Side-chain changes in a nanobody against osmotically inducible protein C

The starting design was a 117-residue nanobody modelled against bacterial osmotically inducible protein C. Its CDR2 lay across the target's strands, with support from CDR1 and the framework, while CDR3 reached toward a helix and nearby loops. Every structure and effect on binding described here was computed, not measured.

Target sequence: MQPIRVTLQEGMHFLGELDGFGIHIDADESVGGKNKGPRPKGLSLISLAGCTAMDVISILRKMKVEPEEFYVDVAAVELTDQHPKVFKKILLKYYLKGTDVPRKKVEKAVELSQTRYCGVTAMLEHSAEIDYEIVIEEV

Starting nanobody: QVQLQESGGGLVEAGGSLRLSCLGSGLNFRYATLGWFRQAPGKEREFVASIIGLIDSTNYADSVKGRFTISRDNAKNTVYLQMSSLKPEDTAVYYCAGITSGFDYVWGQGTQVTVSS

Backbone model:
């Protein structure tokens, strides 16, 4: 099994290699980086939003729900005040748009992801409170 | 460089109201998570409220829910804390804070709020 490799390129720029995909990581320009990729901690938020988004859309399809638009916003609400700086509170916001999107089915799909299926939620909940909101808009 | 400057603190009687302002520069107020913390003498700094940029969601400590309202004006690069039904326990130095793209806090200098009984 090939391990994940993160290799220094130049300055603070790193290239992560995962399953044949490249993921660039860099520091912000204000602290000497070239901003050639996101900060590593931001990738954990992408991982969280992606994991639960994939759960939710999969569950909704099994429930015969097909939104016209779907995305998940994720934000750090609160951090610890001292090192190491970790997320204390994270907010997820699920956005769906469509015709007669059934709120109860969406709520159930999100609940199943957050309490049963999302491994990233389960991992991050050891150190952070994860809350969510659901927004449904009509076409 | 990110800079935050609080104003609006002062002395107020219990049950009264006060509005704090925090003028910022170097942060994109539309997208940033901004908030207020407070520190009473001899105590650790504690979370009061936050407002999350693009999502526009607000969060409050249990001790201030229903009494405090956080809001922002992106055109003025300002975040506000409207405080009502003030109690002596609310006496503290109030700090404006923002979460940077590096996922670290930037802090203002603080403004004193004193609630007399």
């Amino acid at each position: 099994m090939q391990p994940i490799r993160v290799t220094l390129q130049e300055g603070m720029h790193f290239l992560g290699e995962l399953d044949g995909f490249g993921i660039h990581i860099d520091a912000d320009e204000s602290v000497g980086g070239k901003n050639k990729g996101p900060r590593p901690k931001g990738l954990s938020l992408i991982s969280l939003a992606g994991c639960t988004a994939m759960d939710v859309i999969s569950i909704l399809r099994k429930m015969k729900v097909e939104p016209e638009e779907f995305y998940v916003d994720v934000a750090a609400v609160e951090l610890t005040d001292q090192h190491p700086k970790v997320f204390k509170k994270i907010l997820l916001k699920y956005y769906l748009k469509g015709t007669d999107v059934p709120r109860k089915k969406v709520e159930k799909a999100v609940e199943l992801s957050q309490t049963r299926y999302c491994g990233v939620t389960a991992m991050l909940e050891h150190s952070a409170e994860i809350d969510y909101e659901i927004v449904i808009e009509e076409v | 460089q990110v800079q935050l400057q609080e104003s609006g603190g002062g002395l107020v009687e219990a049950g009264g109201s006060l509005r704090l302002s925090c003028l910022g520069s170097g942060l994109n107020f539309r997208y940033a998570t901004l908030g207020w913390f407070r520190q009473a003498p001899g105590k650790e700094r504690e979370f009061v409220a936050s407002i999350i940029g693009l999502i526009d969601s607000t969060n409050y400590a249990d001790s201030v829910k229903g009494r405090f309202t956080i809001s922002r004006d992106n055109a003025k690069n300002t975040v506000y804390l409207q405080m009502s039904s003030l109690k002596p326990e609310d006496t503290a130095v109030y700090y404006c804070a923002g979460i940077t793209s590096g996922f670290d806090y930037v802090w203002g200098q603080g403004t004193q709020v004193t609630v007399s009984s």

Residues are numbered sequentially along each chain, not by an antibody scheme. The binder's Ile52, Ile99 and Phe103 covered largely nonpolar surface, including the target's Leu45, Ala75, Val77 and Leu79. Binder Arg45 and Asp104 formed salt bridges with target Asp81 and Lys85, respectively. Each trial altered the baseline, meaning the best design so far.

Trial 1 put valine in place of Asp104, the CDR3 residue paired with the target's Lys85. Scored against the target, the variant showed a large loss in predicted affinity and was dropped. It could not be placed reliably on the target, so its contacts were unknown. Removing the negative charge beside that lysine may have been responsible.

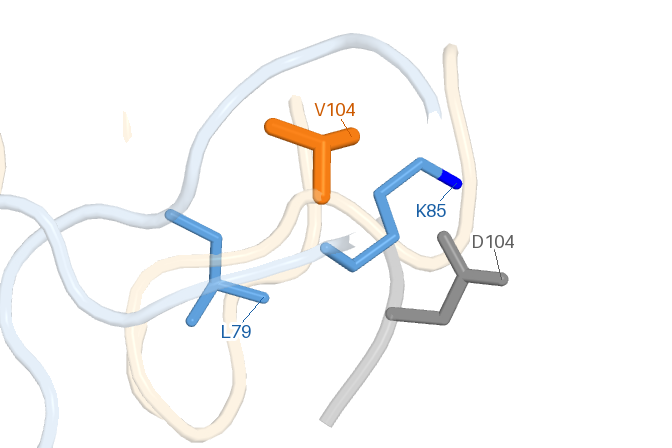
Valine (orange) in place of Asp104 (gray), overlaid on the earlier design's pose, with target Leu79 and Lys85 in blue. Here and below, any dashes link polar atoms that lie close in one sampled model; the description keeps to bonds found in a majority of the models.

Trial 2 put glutamate in place of Gly102 in CDR3, which only grazed the target's Arg39. This binder was expected to bind more avidly than the starting design and became the baseline. The glutamate formed a salt bridge with target Arg39, rested against Asp28 and Val31, and hydrogen-bonded to the Asp28 backbone. These gains probably outweighed repulsion from the aspartate's own negative charge.

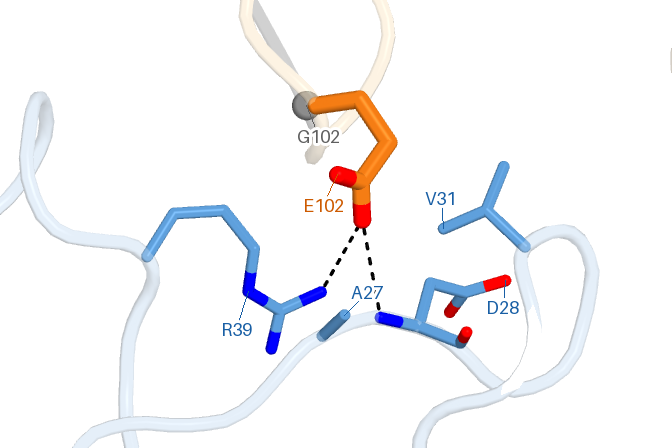
Glutamate in place of Gly102, with target Asp28, Val31 and Arg39.

Trial 3 put tyrosine in place of Glu102, the new partner of target Arg39. The variant's computed affinity was lower than the baseline's, so glutamate stayed. Tyrosine lay against target Ala27, Asp28 and Arg39 and kept the backbone hydrogen bond, but the salt bridge disappeared, as did binder Phe103's contact with Arg39. Charge seemed to matter more here than bulk.

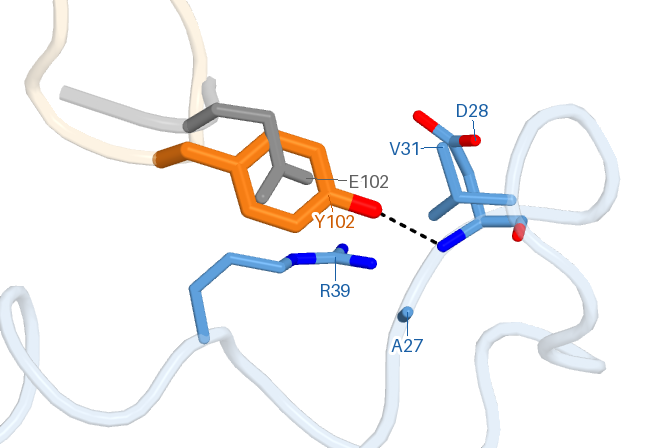
Tyrosine in place of Glu102, with target Ala27, Asp28 and Arg39.

Trial 4 put leucine in place of Ile55 in CDR2, which touched target Asp73, Val74, Ala75 and Lys93 and made a backbone hydrogen bond to that lysine. The prediction was essentially no change in affinity, and isoleucine was retained. Leucine kept only the packing against Asp73 and Lys93, suggesting that the other contacts contributed little.

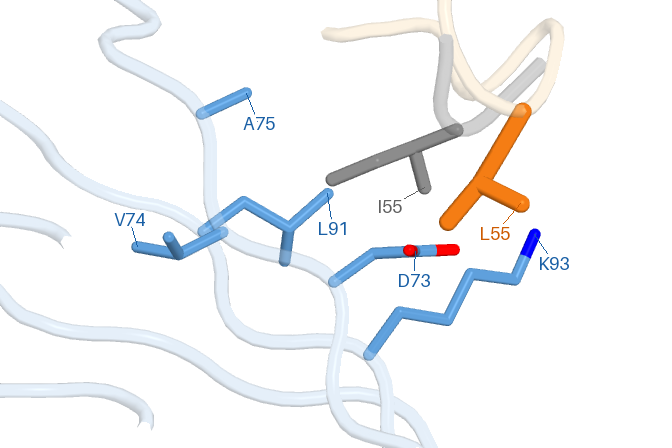
Leucine in place of Ile55, with target Asp73, Val74, Ala75 and Lys93.

Trial 5 put tryptophan in place of Phe103, the CDR3 ring that met the target's helix at Lys41, Gly42 and Leu45 and its loops at Arg39 and Phe87. The binder was predicted to bind about as avidly as the baseline, which stood. Tryptophan touched the same residues plus target Ala76. The site apparently had room for a larger ring but gained little from it.

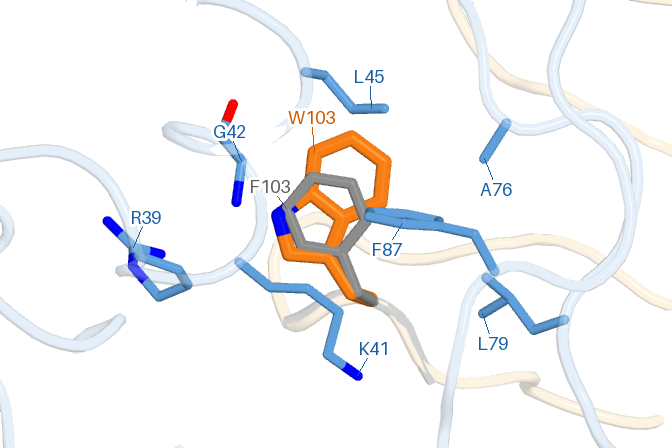
Tryptophan in place of Phe103, with target Lys41, Gly42, Leu45, Ala76 and Phe87.

Trial 6 put glycine in place of Ser101 in CDR3, which lightly brushed target Asp28 and Arg39. Modelled affinity was lower than the baseline's, and the change was discarded. Glycine still brushed Arg39, but the binder's neighbouring Glu102 lost its packing and hydrogen bond with Asp28. A more flexible backbone may have unsettled the loop.

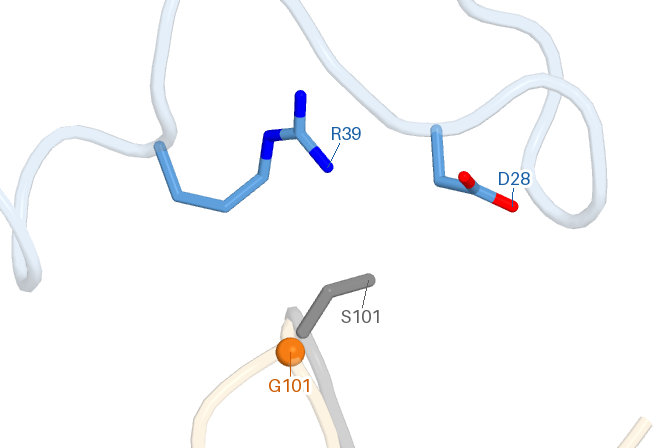
Glycine in place of Ser101, with target Asp28 and Arg39.

Trial 7 put isoleucine in place of Tyr105 in CDR3, which leaned on target Leu79 and hydrogen-bonded to its backbone. The calculation gave a loss in affinity, leaving the baseline as it was. Isoleucine made only glancing contacts, and the binder also lost Arg45's salt bridge to target Asp81 and Phe103's backbone bond to target Lys41. A likely cause was that isoleucine's side chain cannot form hydrogen bonds.

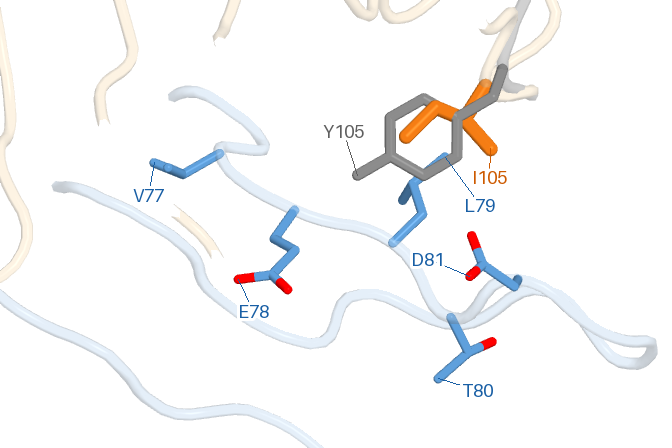
Isoleucine in place of Tyr105, with target Glu78, Leu79 and Asp81.

Trial 8 put glutamine in place of the same Tyr105, beside target Leu79. This binder was expected to bind more avidly and became the baseline. Glutamine preserved the bond to the Leu79 backbone and also touched target Glu78, which gained a contact with binder Phe37 and a salt bridge with binder Arg45. Although the binder's Thr33 and Ile52 lost some contact, a slimmer hydrogen-bonding side chain may have let the framework settle closer.

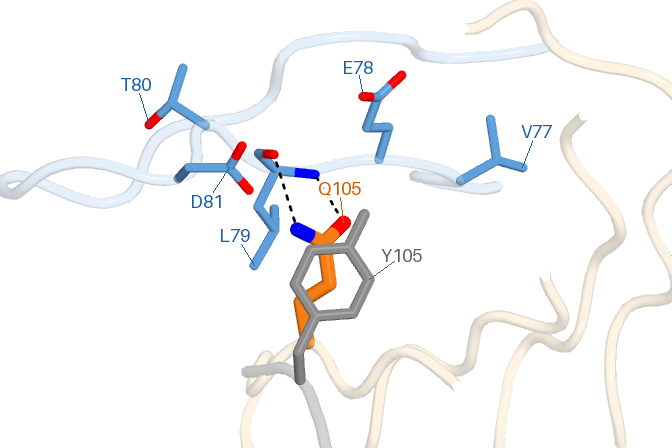
Glutamine in place of Tyr105, with target Glu78, Leu79 and Asp81.

Trial 9 put valine in place of Thr33 in CDR1, along with glycine in place of Asp56 and valine in place of Ser57 in CDR2. Thr33 had skimmed target Ala75 to Val77, Asp56 had no lasting contact, and Ser57 had hydrogen-bonded to target Asp73. Predicted affinity was about the same as the baseline's, and none of the changes was kept. Val33 met target Val77, Val57 met target Lys93, and Gly56 stayed clear. New packing may have offset the lost bond to Asp73.

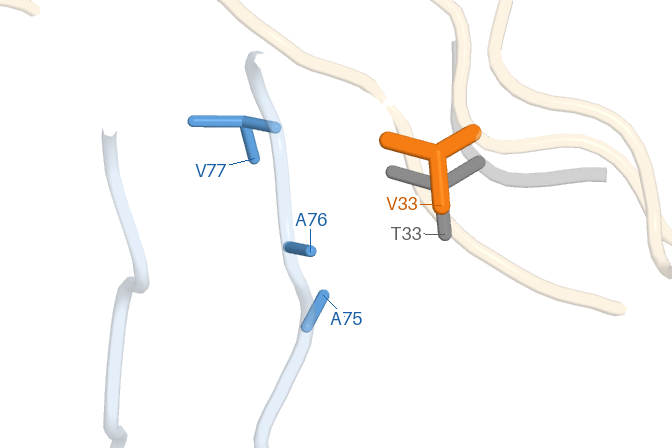
Valine in place of Thr33, with target Ala75, Ala76 and Val77.

Trial 10 put valine in place of Thr33 alone, next to that same target strand. The computed result was no appreciable change in affinity, so threonine remained. Valine settled against target Ala75 and Val77, but the two side chains are similar in shape and seemed to serve equally well.

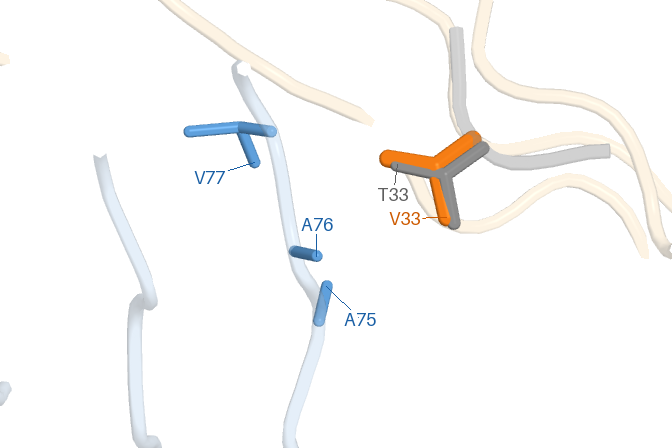
Valine in place of Thr33 as a single change, with target Ala75, Ala76 and Val77.

Trial 11 put lysine in place of Thr33 and arginine in place of both Ser101 and Glu102. The first two had only faint target contacts, whereas Glu102 held the salt bridge to target Arg39. The binder was predicted to bind far less avidly than the baseline and was set aside. No dependable model of the complex emerged. Reversing the charge beside Arg39 was a plausible cause, though the changes were not tested separately.

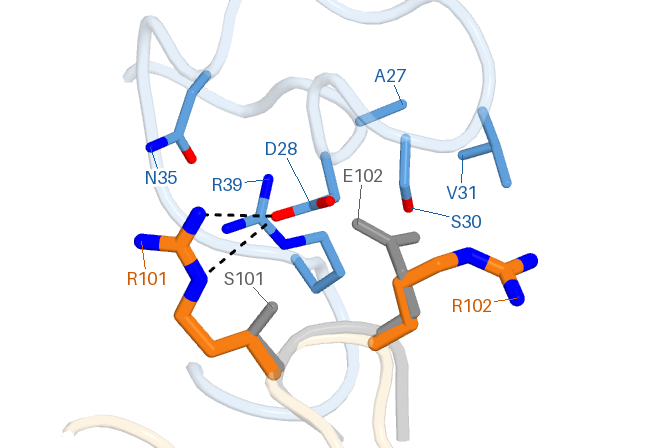
Arginines in place of Ser101 and Glu102, with target Asp28, Val31, Asn35 and Arg39.

Trial 12 put threonine in place of Ser57, tyrosine in place of Asn59 and lysine in place of Ser101. In CDR2, Ser57 had bonded to target Asp73, while Asn59 had touched target Leu91 and bonded to Glu133. Ser101 had just reached target Arg39. The variant's modelled affinity was higher, and all three changes entered the baseline. Thr57 kept the Asp73 bond and added contact with target Lys93, and Tyr59 lay along target Leu91 to Lys93, hydrogen-bonding to the Leu91 backbone. Lys101 sat near the like-charged Arg39. Fuller coverage of the strands could explain the gain, but no single change could be credited.

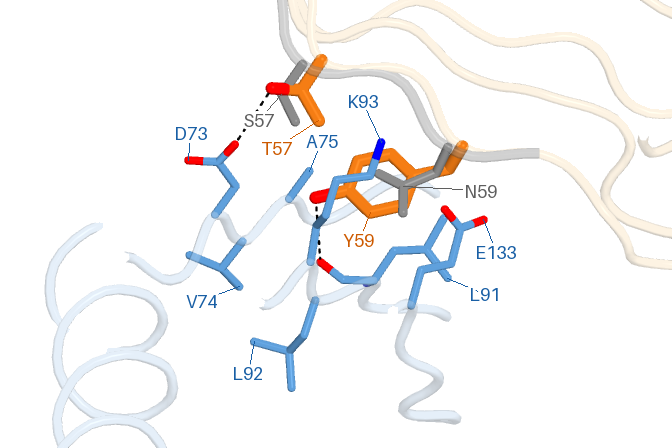
Threonine in place of Ser57 and tyrosine in place of Asn59, with target Asp73, Leu91, Lys93 and Glu133.

Trial 13 put phenylalanine in place of Ser50, serine in place of Thr57 and histidine in place of Phe103. Ser50, in CDR2, had touched target Val77, Thr57 had met target Asp73 and Lys93, and Phe103 had covered the helix. The prediction was a large loss in affinity, and the baseline stood. Phe50 still touched Val77 and Ser57 bonded to Asp73 and Lys93, but His103 retained only target Lys41 and Phe87. A smaller, more polar ring probably suited that site poorly, although the other changes may have contributed.

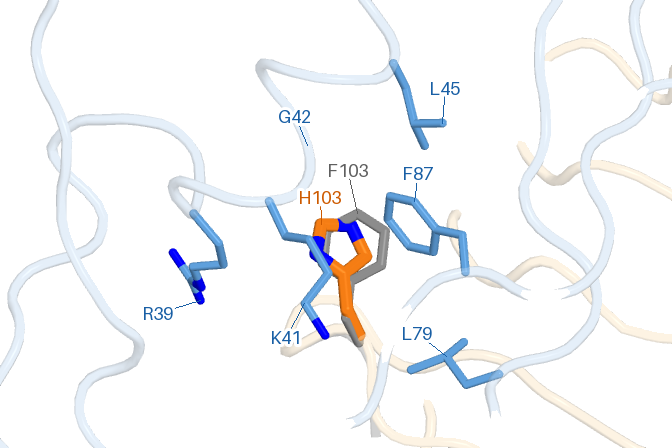
Histidine in place of Phe103, with target Arg39, Lys41, Gly42, Leu45 and Phe87.

Trial 14 put tryptophan in place of Ile52 in CDR2, which by then rested only on target Ala75. This binder was expected to bind more avidly and became the baseline. Tryptophan spanned target Asp73, Val74, Ala75 and Leu91, while binder Tyr59 gained a hydrogen bond to the backbone of target Tyr132. The broad ring likely covered strand surface that isoleucine had left open.

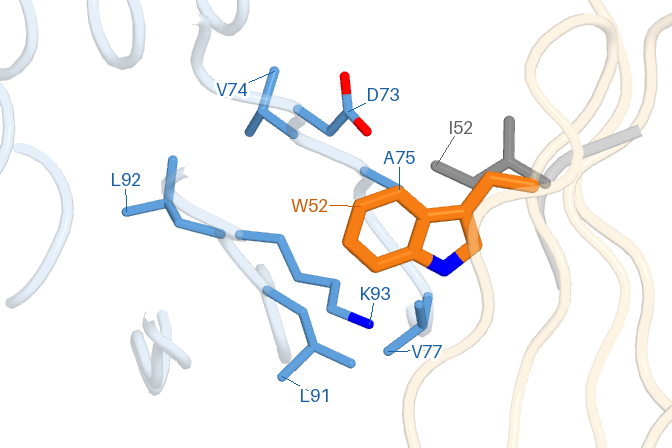
Tryptophan in place of Ile52, with target Asp73, Val74, Ala75 and Leu91.

Trial 15 put arginine in place of Thr33, valine in place of Ile55 and serine in place of Glu102. Thr33 had touched target Val77, Ile55 target Asp73, and Glu102 target Asp28 and Arg39. Computed affinity was far lower than the baseline's, and the changes were dropped. Arg33 met target Ala75, Val55 made no persistent contact, and Ser102 scarcely reached its neighbours. Salt bridges appeared elsewhere, but losing the one to Arg39, along with some CDR2 packing, may have cost more.

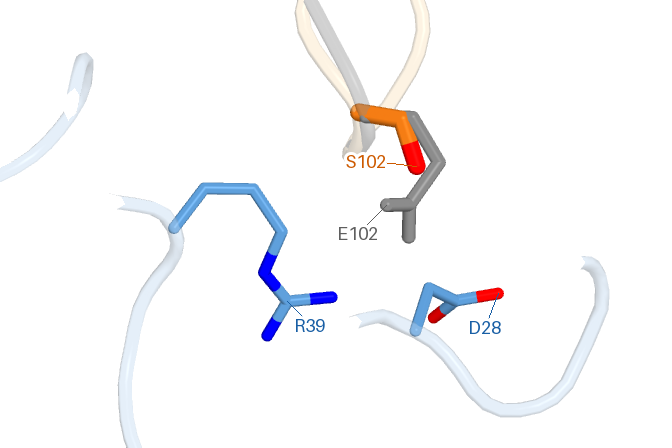
Serine in place of Glu102, with target Asp28 and Arg39.

The best design overall came from trial 14 and was predicted to bind far better than the start. It carried Trp52, Thr57, Tyr59, Lys101, Glu102 and Gln105.

Final nanobody: QVQLQESGGGLVEAGGSLRLSCLGSGLNFRYATLGWFRQAPGKEREFVASIWGLIDTTYYADSVKGRFTISRDNAKNTVYLQMSSLKPEDTAVYYCAGITKEFDQVWGQGTQVTVSS

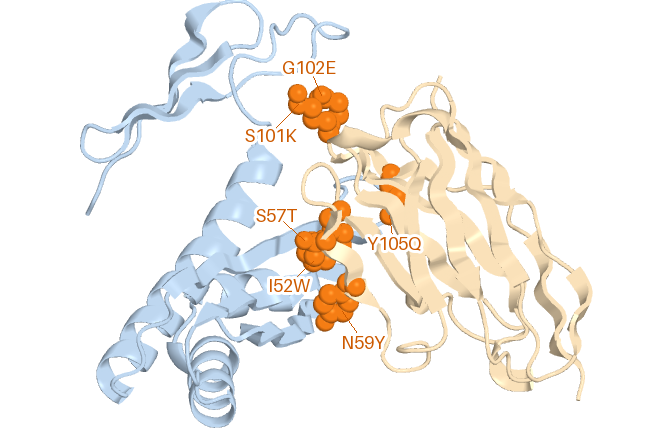
The whole final complex, with the target pale blue, the binder pale orange and side chains that differ from the start as orange spheres.

Against this target, the predictions favored broad CDR2 coverage of the strands, with tryptophan at binder position 52. Thr57 and Tyr59 fitted that picture, but showed a benefit only as a group with Lys101. In CDR3, they favored an acidic side chain at 102 facing target Arg39, a large hydrophobic ring at 103 against the helix, and a slim hydrogen-bonding side chain at 105 reaching the backbone of target Leu79. Binder Asp104 appeared worth keeping, although its salt bridge did not persist in the final model, while positions 33 and 55 tolerated conservative changes. The predictions argued against glycine at 101, tyrosine at 102, valine at 104 and isoleucine at 105, and against the combinations that removed the negative charge at 102 or put histidine at 103.